# Reading a nanobody interface with a PqqD family protein

Target, a PqqD family protein from Alphaproteobacteria: MERGTVVITADTVLRRKPDLVASDMGGETVMLDIDSGRYFGLSGVGPHLWDALARDTRVDALVASVREQFDAAPDEDVEHDVMEFLNRLVDKGLVRVVG

Starting nanobody, numbered sequentially along the chain: EVQLVESGGGLVQAGGSLRLFCAASGFTLSNGFVAWLRQAPGKRREWVADIAGNDDTDYADSVKDRFTISRDNAKNTVSLQMNSLKPEDTAIYFCARPGNDDYEQIFLFPSEYDYWGQGTQVTVSS

Predicted complex (target, then binder):
Amino acid sequence: MERGTVVITADTVLRRKPDLVASDMGGETVMLDIDSGRYFGLSGVGPHLWDALARDTRVDALVASVREQFDAAPDEDVEHDVMEFLNRLVDKGLVRVVG
Amino acid sequence: EVQLVESGGGLVQAGGSLRLFCAASGFTLSNGFVAWLRQAPGKRREWVADIAGNDDTDYADSVKDRFTISRDNAKNTVSLQMNSLKPEDTAIYFCARPGNDDYEQIFLFPSEYDYWGQGTQVTVSS
């Protein structure tokens, strides 16, 4: 079982975990895991992706939305960065693979 | 002004080890979020590892079980112990932190860190 190192692809469908306590705090998204008492933060591109993940959303659509809404530097690989970011959220249990 | 300075890079044979250090001036690293990123020749900067204010750590899959990030509050440094080095670990290594570190874990894109060091070169020969 590869649950601890889930590999997502462009075709993977993701959805944010529905029962986290989350708040928008001036351009940051703050999430509280009540069970652990830990706070998690997203800033920059992260809150945009979090909002999109309120619905079942494909990884390639998330990548496309970042390209559309944010200017990438010439040396940035938007697809890789989005996928790594999403993998980290899945690993932390904040985002789930759907279907 | 906040400054980060990396050190400890060098040339090492495959299978060898290096320890990198990130030192801060103008602020204290205790309770602060610090990340290591690296940039290989011809490639983009990629995330390697981070340590949160509560000392929770996280690692990229490519370095997991080989690299260990740790904090030394007495020296106001964060270090990256790199074991079992491979030629593909060759890169300039940077330490970085966000401007806001009130979270126990923050998720950022590589371009979103506010403070960066100048980098230290690691070269792994086969």

All structures and effects described here come from comparing computer predictions of the complex, and none has been measured.

## The CDR3 loop

The starting nanobody is our first reference. Its E112, in the CDR3 loop, rests against target G44 and V45 and hydrogen-bonds to the V45 backbone. If the E112→W design were made, would it lose grip on the target?

Prediction: Yes, its grip would loosen. The design has no reliably predicted placement on the target, so its contacts cannot be read. Tryptophan probably cannot replace glutamate as a hydrogen-bond acceptor, and it may be too bulky as well.

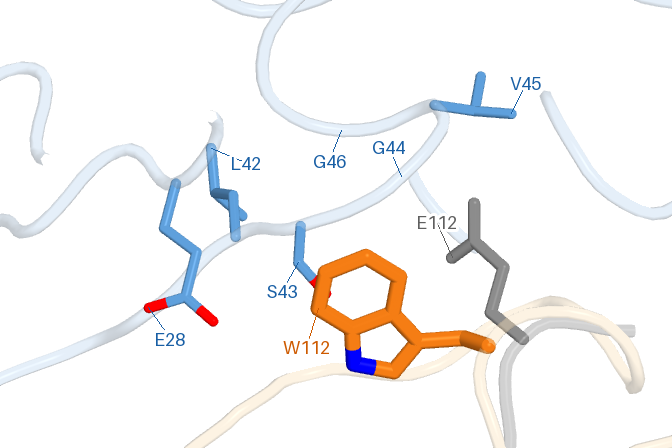
E112→W laid onto the reference pose near target G44 and V45, with the old side chain gray, the new one orange and target residues blue. Dashes in these pictures mark polar contacts in a single prediction; the text counts only contacts that most of the models share.

Binder L108 only grazes target S43 and F85. How would you rate L108→A as a change to binding?

Prediction: Beneficial, most likely, and this design becomes the reference. A108 settles against target F85 and the whole binder shifts. Binder R45 gains salt bridges to target D75 and E76, and binder D58 gains one to target K92, while binder W47, Y103 and Q105 give up some packing. The leucine may have been propping the binder away from a better fit.

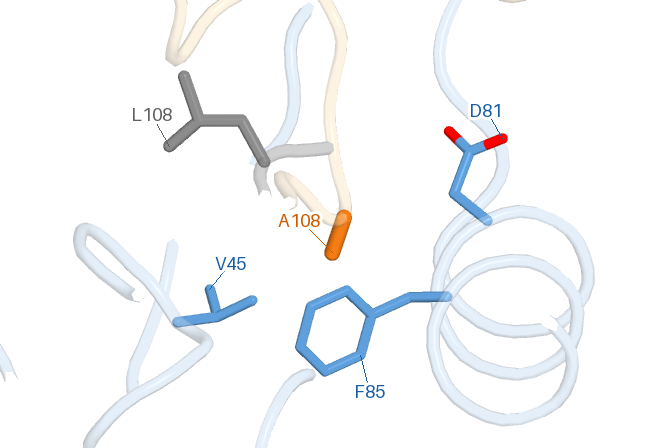
L108→A with target V45, D81 and F85, the old binder laid onto the new pose.

In this reference, binder S111 hydrogen-bonds to target E76 through both its backbone and its side chain. Is the S111→R design a weaker or stronger partner for the target?

Prediction: Apparently neither, so serine stays. R111 forms a salt bridge with target E76 and a hydrogen bond to the backbone of target D71. However, binder R45 loses its bridges to target D75 and E76, so the gains and losses plausibly cancel.

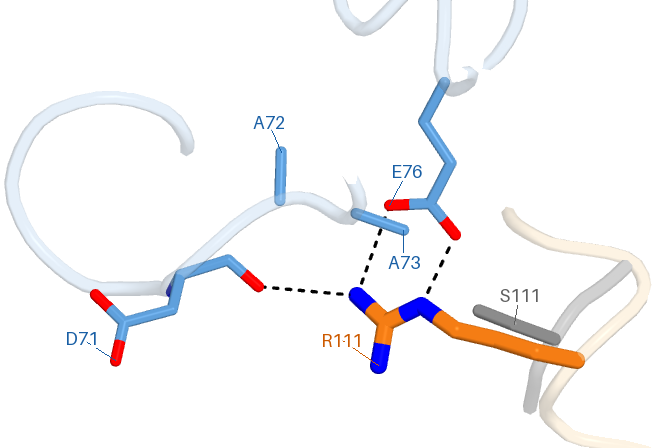
S111→R with target D71, A72, A73 and E76.

Binder Y103 lies against V30 and Y39 on the target's strands. What is the effect of Y103→V on binding?

Prediction: Neutral, and the reference is unchanged. V103 makes only glancing contact with target Y39, F40 and G41. Since losing the ring has no clear cost, its packing seems to contribute little.

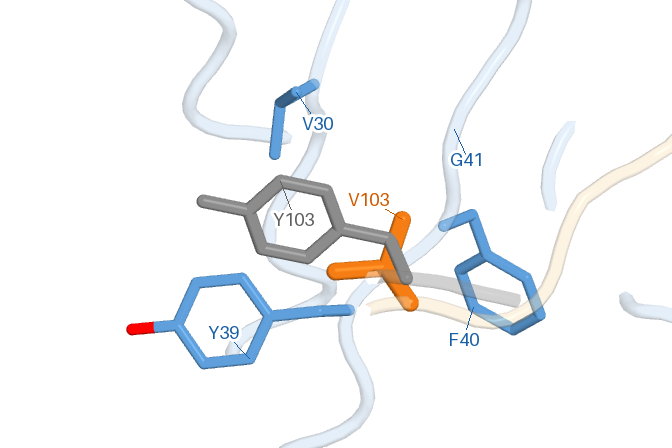
Y103→V with target V30, Y39, F40 and G41.

Binder A108 sits against F85 on a target helix. What is your best estimate: does A108→R strengthen, weaken or preserve binding?

Prediction: It weakens binding, by this estimate. R108 finds a salt bridge with target E28 and a hydrogen bond with target S43, but the binder shifts and loses the salt bridges that came with alanine. Like leucine, arginine appears too large for the favored pose.

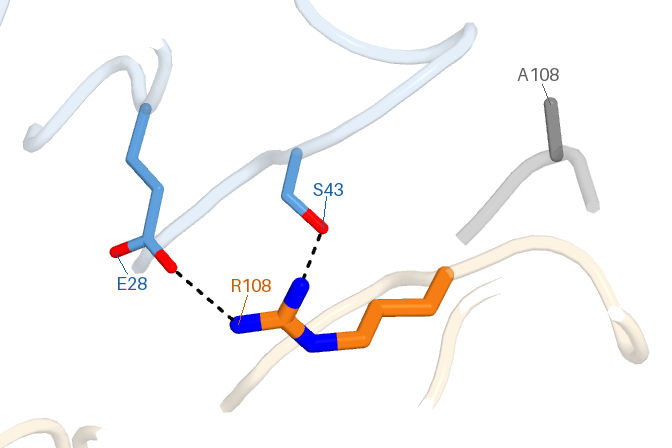
A108→R with target E28 and S43, the old binder laid onto the new pose.

Return to binder S111 and its hydrogen bonds with target E76. Would the S111→A design, which lacks the hydroxyl, lose grip on the target?

Prediction: Yes, a looser grip is expected. A111 has no lasting contact with the target, and binder R45 loses its salt bridges. Serine and arginine both engage target E76 while alanine does not, which suggests that a polar link to this acidic loop is what matters.

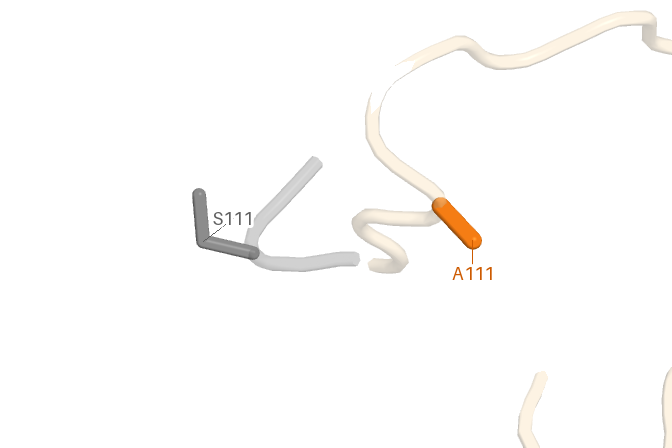
S111→A, the old binder laid onto the new pose, with no target residue near enough to draw.

Binder I106 nestles among target F85, R88, L89 and K92, and its backbone hydrogen-bonds to that of target G41. How would you rate I106→W?

Prediction: Harmful, most likely. W106 leaves the pocket and only skims target G41 and L42. The binder shifts, and its F107 moves against target F85 and R88. A pocket that suits isoleucine probably cannot take the broad indole ring in the same pose.

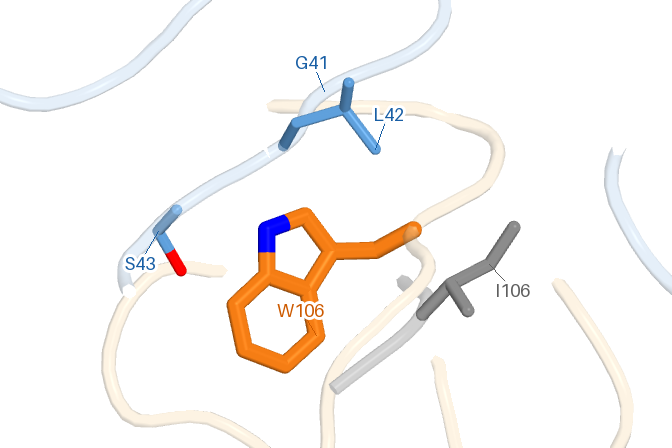
I106→W with target G41, L42 and S43, the old binder laid onto the new pose.

Y103→F removes the hydroxyl from the binder ring that touches target V30 and Y39. Does that make a weaker or stronger partner?

Prediction: Neither, it appears, and tyrosine is kept. F103 touches the same target residues. Together with the valine design, this suggests a tolerant position where neither hydroxyl nor ring is essential.

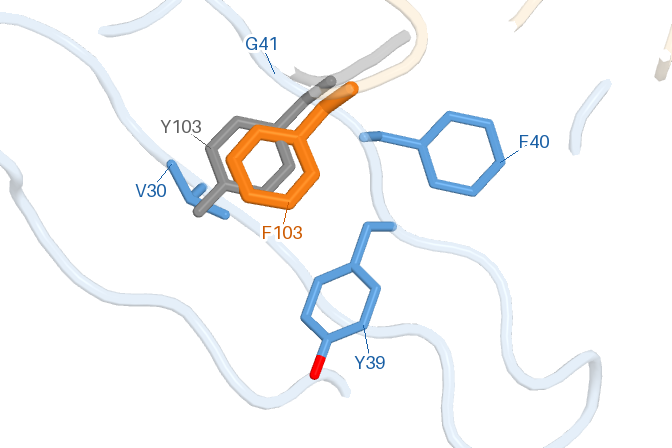
Y103→F with target V30, Y39, F40 and G41.

Binder E112 still hydrogen-bonds to the backbone of target V45 in the reference. What does E112→T do to binding?

Prediction: Negative. T112 merely brushes target S43, the bond to target V45 is gone, and binder R45 loses its salt bridges. Threonine is polar but probably too short to reach. With both a small and a large replacement faring worse, glutamate's reach and carboxylate look important.

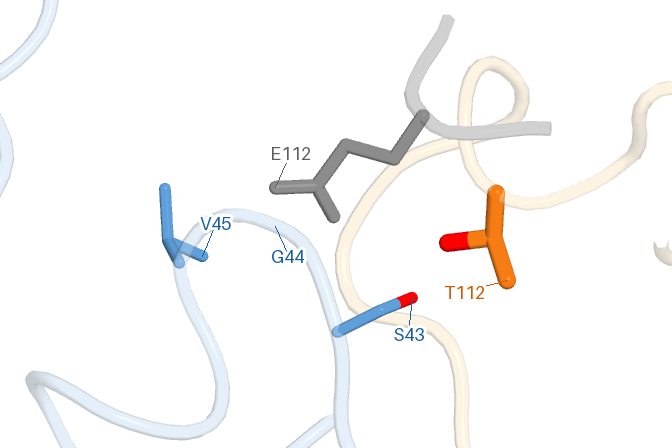
E112→T with target S43, G44 and V45.

Binder I106 fills the pocket lined by target F85, R88, L89 and K92, and I106→L keeps its size while moving its branch point. Would you estimate that this strengthens, weakens or preserves binding?

Prediction: It weakens binding, by this estimate. L106 keeps the backbone bond to target G41 and touches target L42, L89 and K92, but no longer F85 or R88. The pocket seems to select for shape as well as hydrophobicity, so even an isomer can cost something.

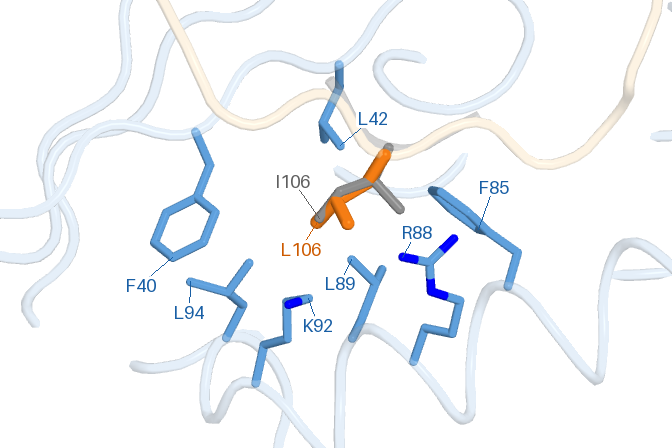
I106→L with target L42, F85, R88, L89 and K92.

Binder P110 leans on target E76. If the P110→K design were made, would its hold on the target slip?

Prediction: Yes, its hold would loosen. K110 makes salt bridges with target D81 and E84, yet binder R45 loses its own, and the backbone of binder S111 lets go of target E76. Proline restricts backbone motion and may hold this stretch in a shape worth more than the new charge pairs.

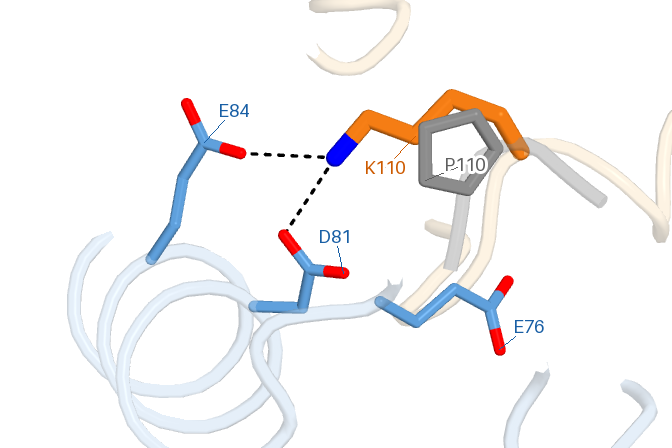
P110→K with target E76, D81 and E84.

## CDR3 beside target G41 and S43

Binder Q105 lies against target G41. How would you rate Q105→T as a change to binding?

Prediction: Probably harmful. T105 still touches target G41, so the local contact does not explain the result. The differences lie farther away: binder R45 loses its salt bridges and binder F109 parts from target E76, although binder R44 gains a bridge to target D81.

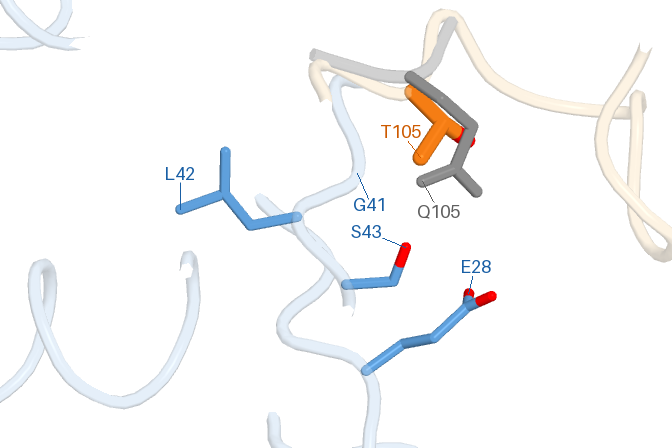
Q105→T with target E28, G41, L42 and S43.

Q105→L replaces the same glutamine beside target G41 with a nonpolar side chain closer to it in size. Is this design a weaker or stronger partner?

Prediction: Weaker, it appears. L105 keeps the contact with target G41, but binder E104 loses its salt bridge to target R38, and the bridges from binder R45 go too. Glutamine may help set the loop's position in a way that bulk alone cannot.

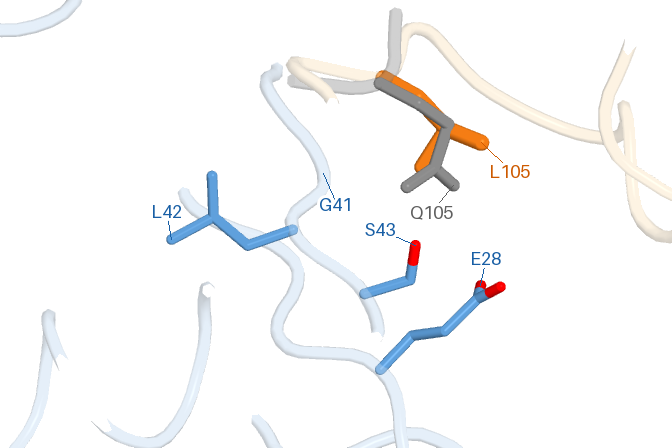
Q105→L with target E28, G41, L42 and S43.

The methyl group of binder A108 sits by target F85. What is the effect of A108→H on binding?

Prediction: Negative, and strongly so. No dependable pose emerges, leaving no new contacts to inspect. Leucine, arginine and histidine differ widely in chemistry, yet all trail alanine, which points to limited room at this position.

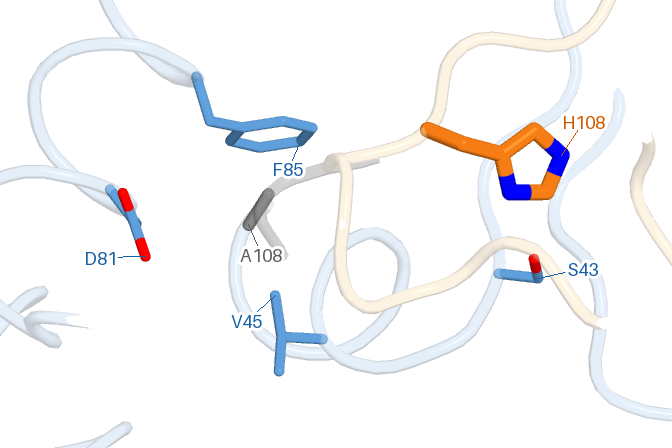
A108→H laid onto the reference pose, with target S43, V45, D81 and F85.

Consider binder Q105 again, resting on target G41. By your best estimate, does Q105→V strengthen, weaken or preserve binding?

Prediction: It weakens binding. V105 hardly reaches target G41 and the pose shifts, bringing binder F107 against target R88 and L89 and breaking the salt bridges of binder R45. Threonine, leucine and valine all disturb distant contacts, consistent with glutamine supporting the loop's arrangement.

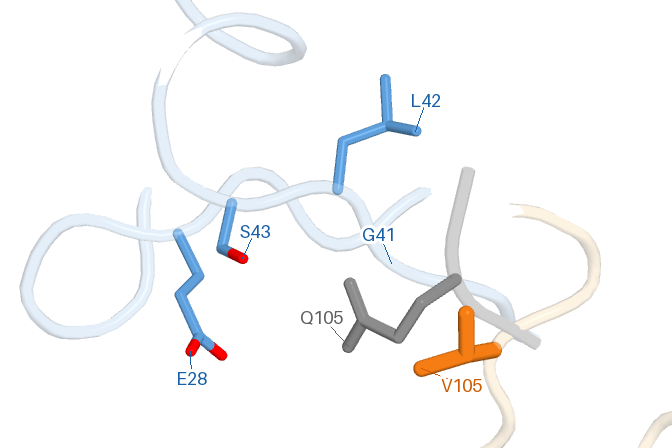
Q105→V with target E28, G41, L42 and S43.

## CDR2 and the target's basic patch

Binder D58, in CDR2, forms salt bridges with target R88 and K92. Would the D58→W design lose grip on the target?

Prediction: Yes, its grip would slacken. W58 lies against target R88 but cannot pair with either charge, and binder R45, P110 and E112 each lose a contact. Aromatic packing seems a poor substitute for a carboxylate facing this positive patch.

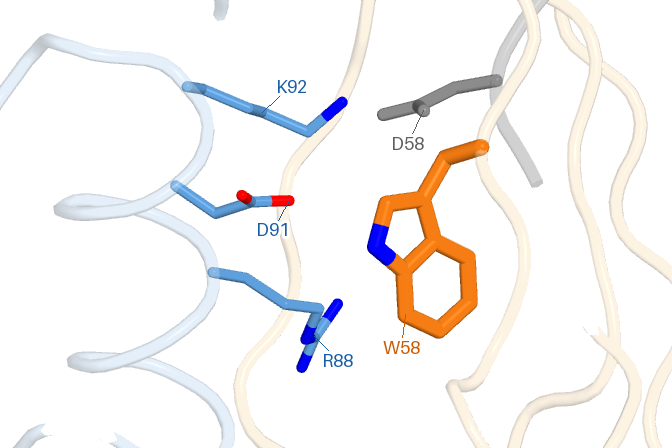
D58→W with target R88, D91 and K92.

## CDR3 near target E28 and F85

Binder N100 touches target E28 and hydrogen-bonds to it. How would you rate N100→R?

Prediction: Harmful, most likely. R100 forms a salt bridge with target E28. Elsewhere, binder R44 and Y103 gain contacts, while binder R45 loses its bridge to target E76. These changes do not clearly explain the result, though ordering a long, charged side chain and stripping away its water may cost more than the bridge returns.

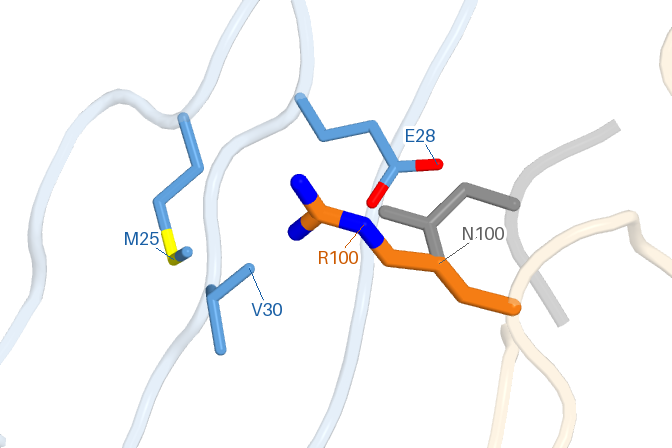
N100→R with target M25, E28 and V30.

In the reference, binder F107 makes only faint contact with target S43 and F85. Is the F107→L design a weaker or stronger partner for the target?

Prediction: Much stronger, it appears, and it becomes the reference. L107 touches the same residues just as lightly. Binder Y103 gains packing against target F40 and binder R45 loses its bridge to target E76, which hardly accounts for so large a gain. One possibility is that phenylalanine, which occupies the target's pocket in the starting pose, competes with binder I106 for it, and that leucine eases this competition.

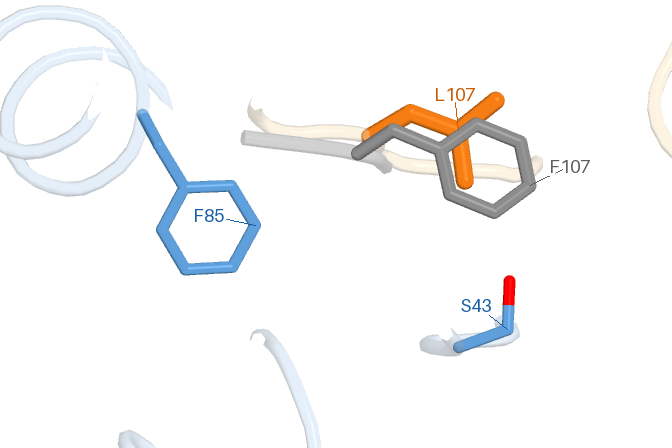
F107→L with target S43 and F85.

## The whole interface

The best design overall carries L108→A + F107→L and is predicted to bind far better than the starting nanobody.

Its sequence: EVQLVESGGGLVQAGGSLRLFCAASGFTLSNGFVAWLRQAPGKRREWVADIAGNDDTDYADSVKDRFTISRDNAKNTVSLQMNSLKPEDTAIYFCARPGNDDYEQILAFPSEYDYWGQGTQVTVSS

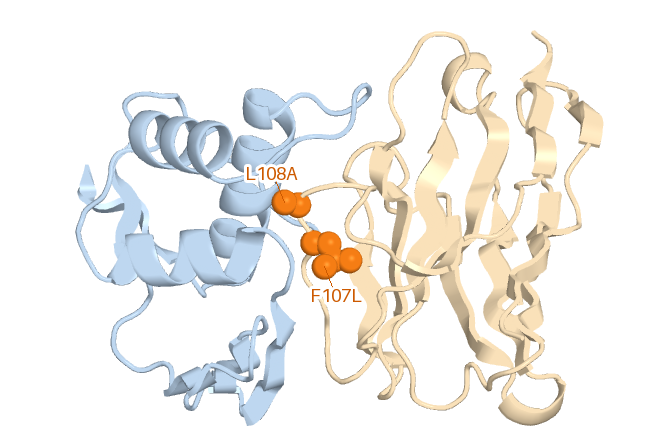
The final complex, with the target pale blue, the binder pale orange and the side chains that differ from the start as orange spheres.

The predictions favor an interface built around CDR3. At its center is isoleucine at binder position 106, filling the pocket of target F40, L42, F85, R88, L89 and K92, while the backbones of binder E104 and I106 pair with target G41. Around this anchor, they favor glutamine at 105, leucine over phenylalanine at 107, and a small alanine at 108. Binder F109 covers a neighboring patch that includes target V45, V66 and V78, although no mutation tests it. Binder position 103 is forgiving, accepting tyrosine, phenylalanine or valine.

Around that core, the predictions favor well-placed polar groups on the binder: aspartate at 58 for target R88 and K92, asparagine at 100 for target E28, serine or arginine at 111 for target E76, and glutamate at 112 for the backbone of target V45. Proline at 110 may keep that end of the loop in shape. Salt bridges from binder framework residue R45 to the target's acidic loop vanish in many designs predicted to be weaker, but they are an imperfect guide, since the best design keeps only the one to target D75.

The predictions argue against bulk at binder position 108, a larger or differently branched side chain at 106, and removal of the carboxylates at 58 and 112. They also disfavor adding a positive charge at 100, 108 or 110: each makes a new salt bridge, and each leaves the modelled interface worse as a whole.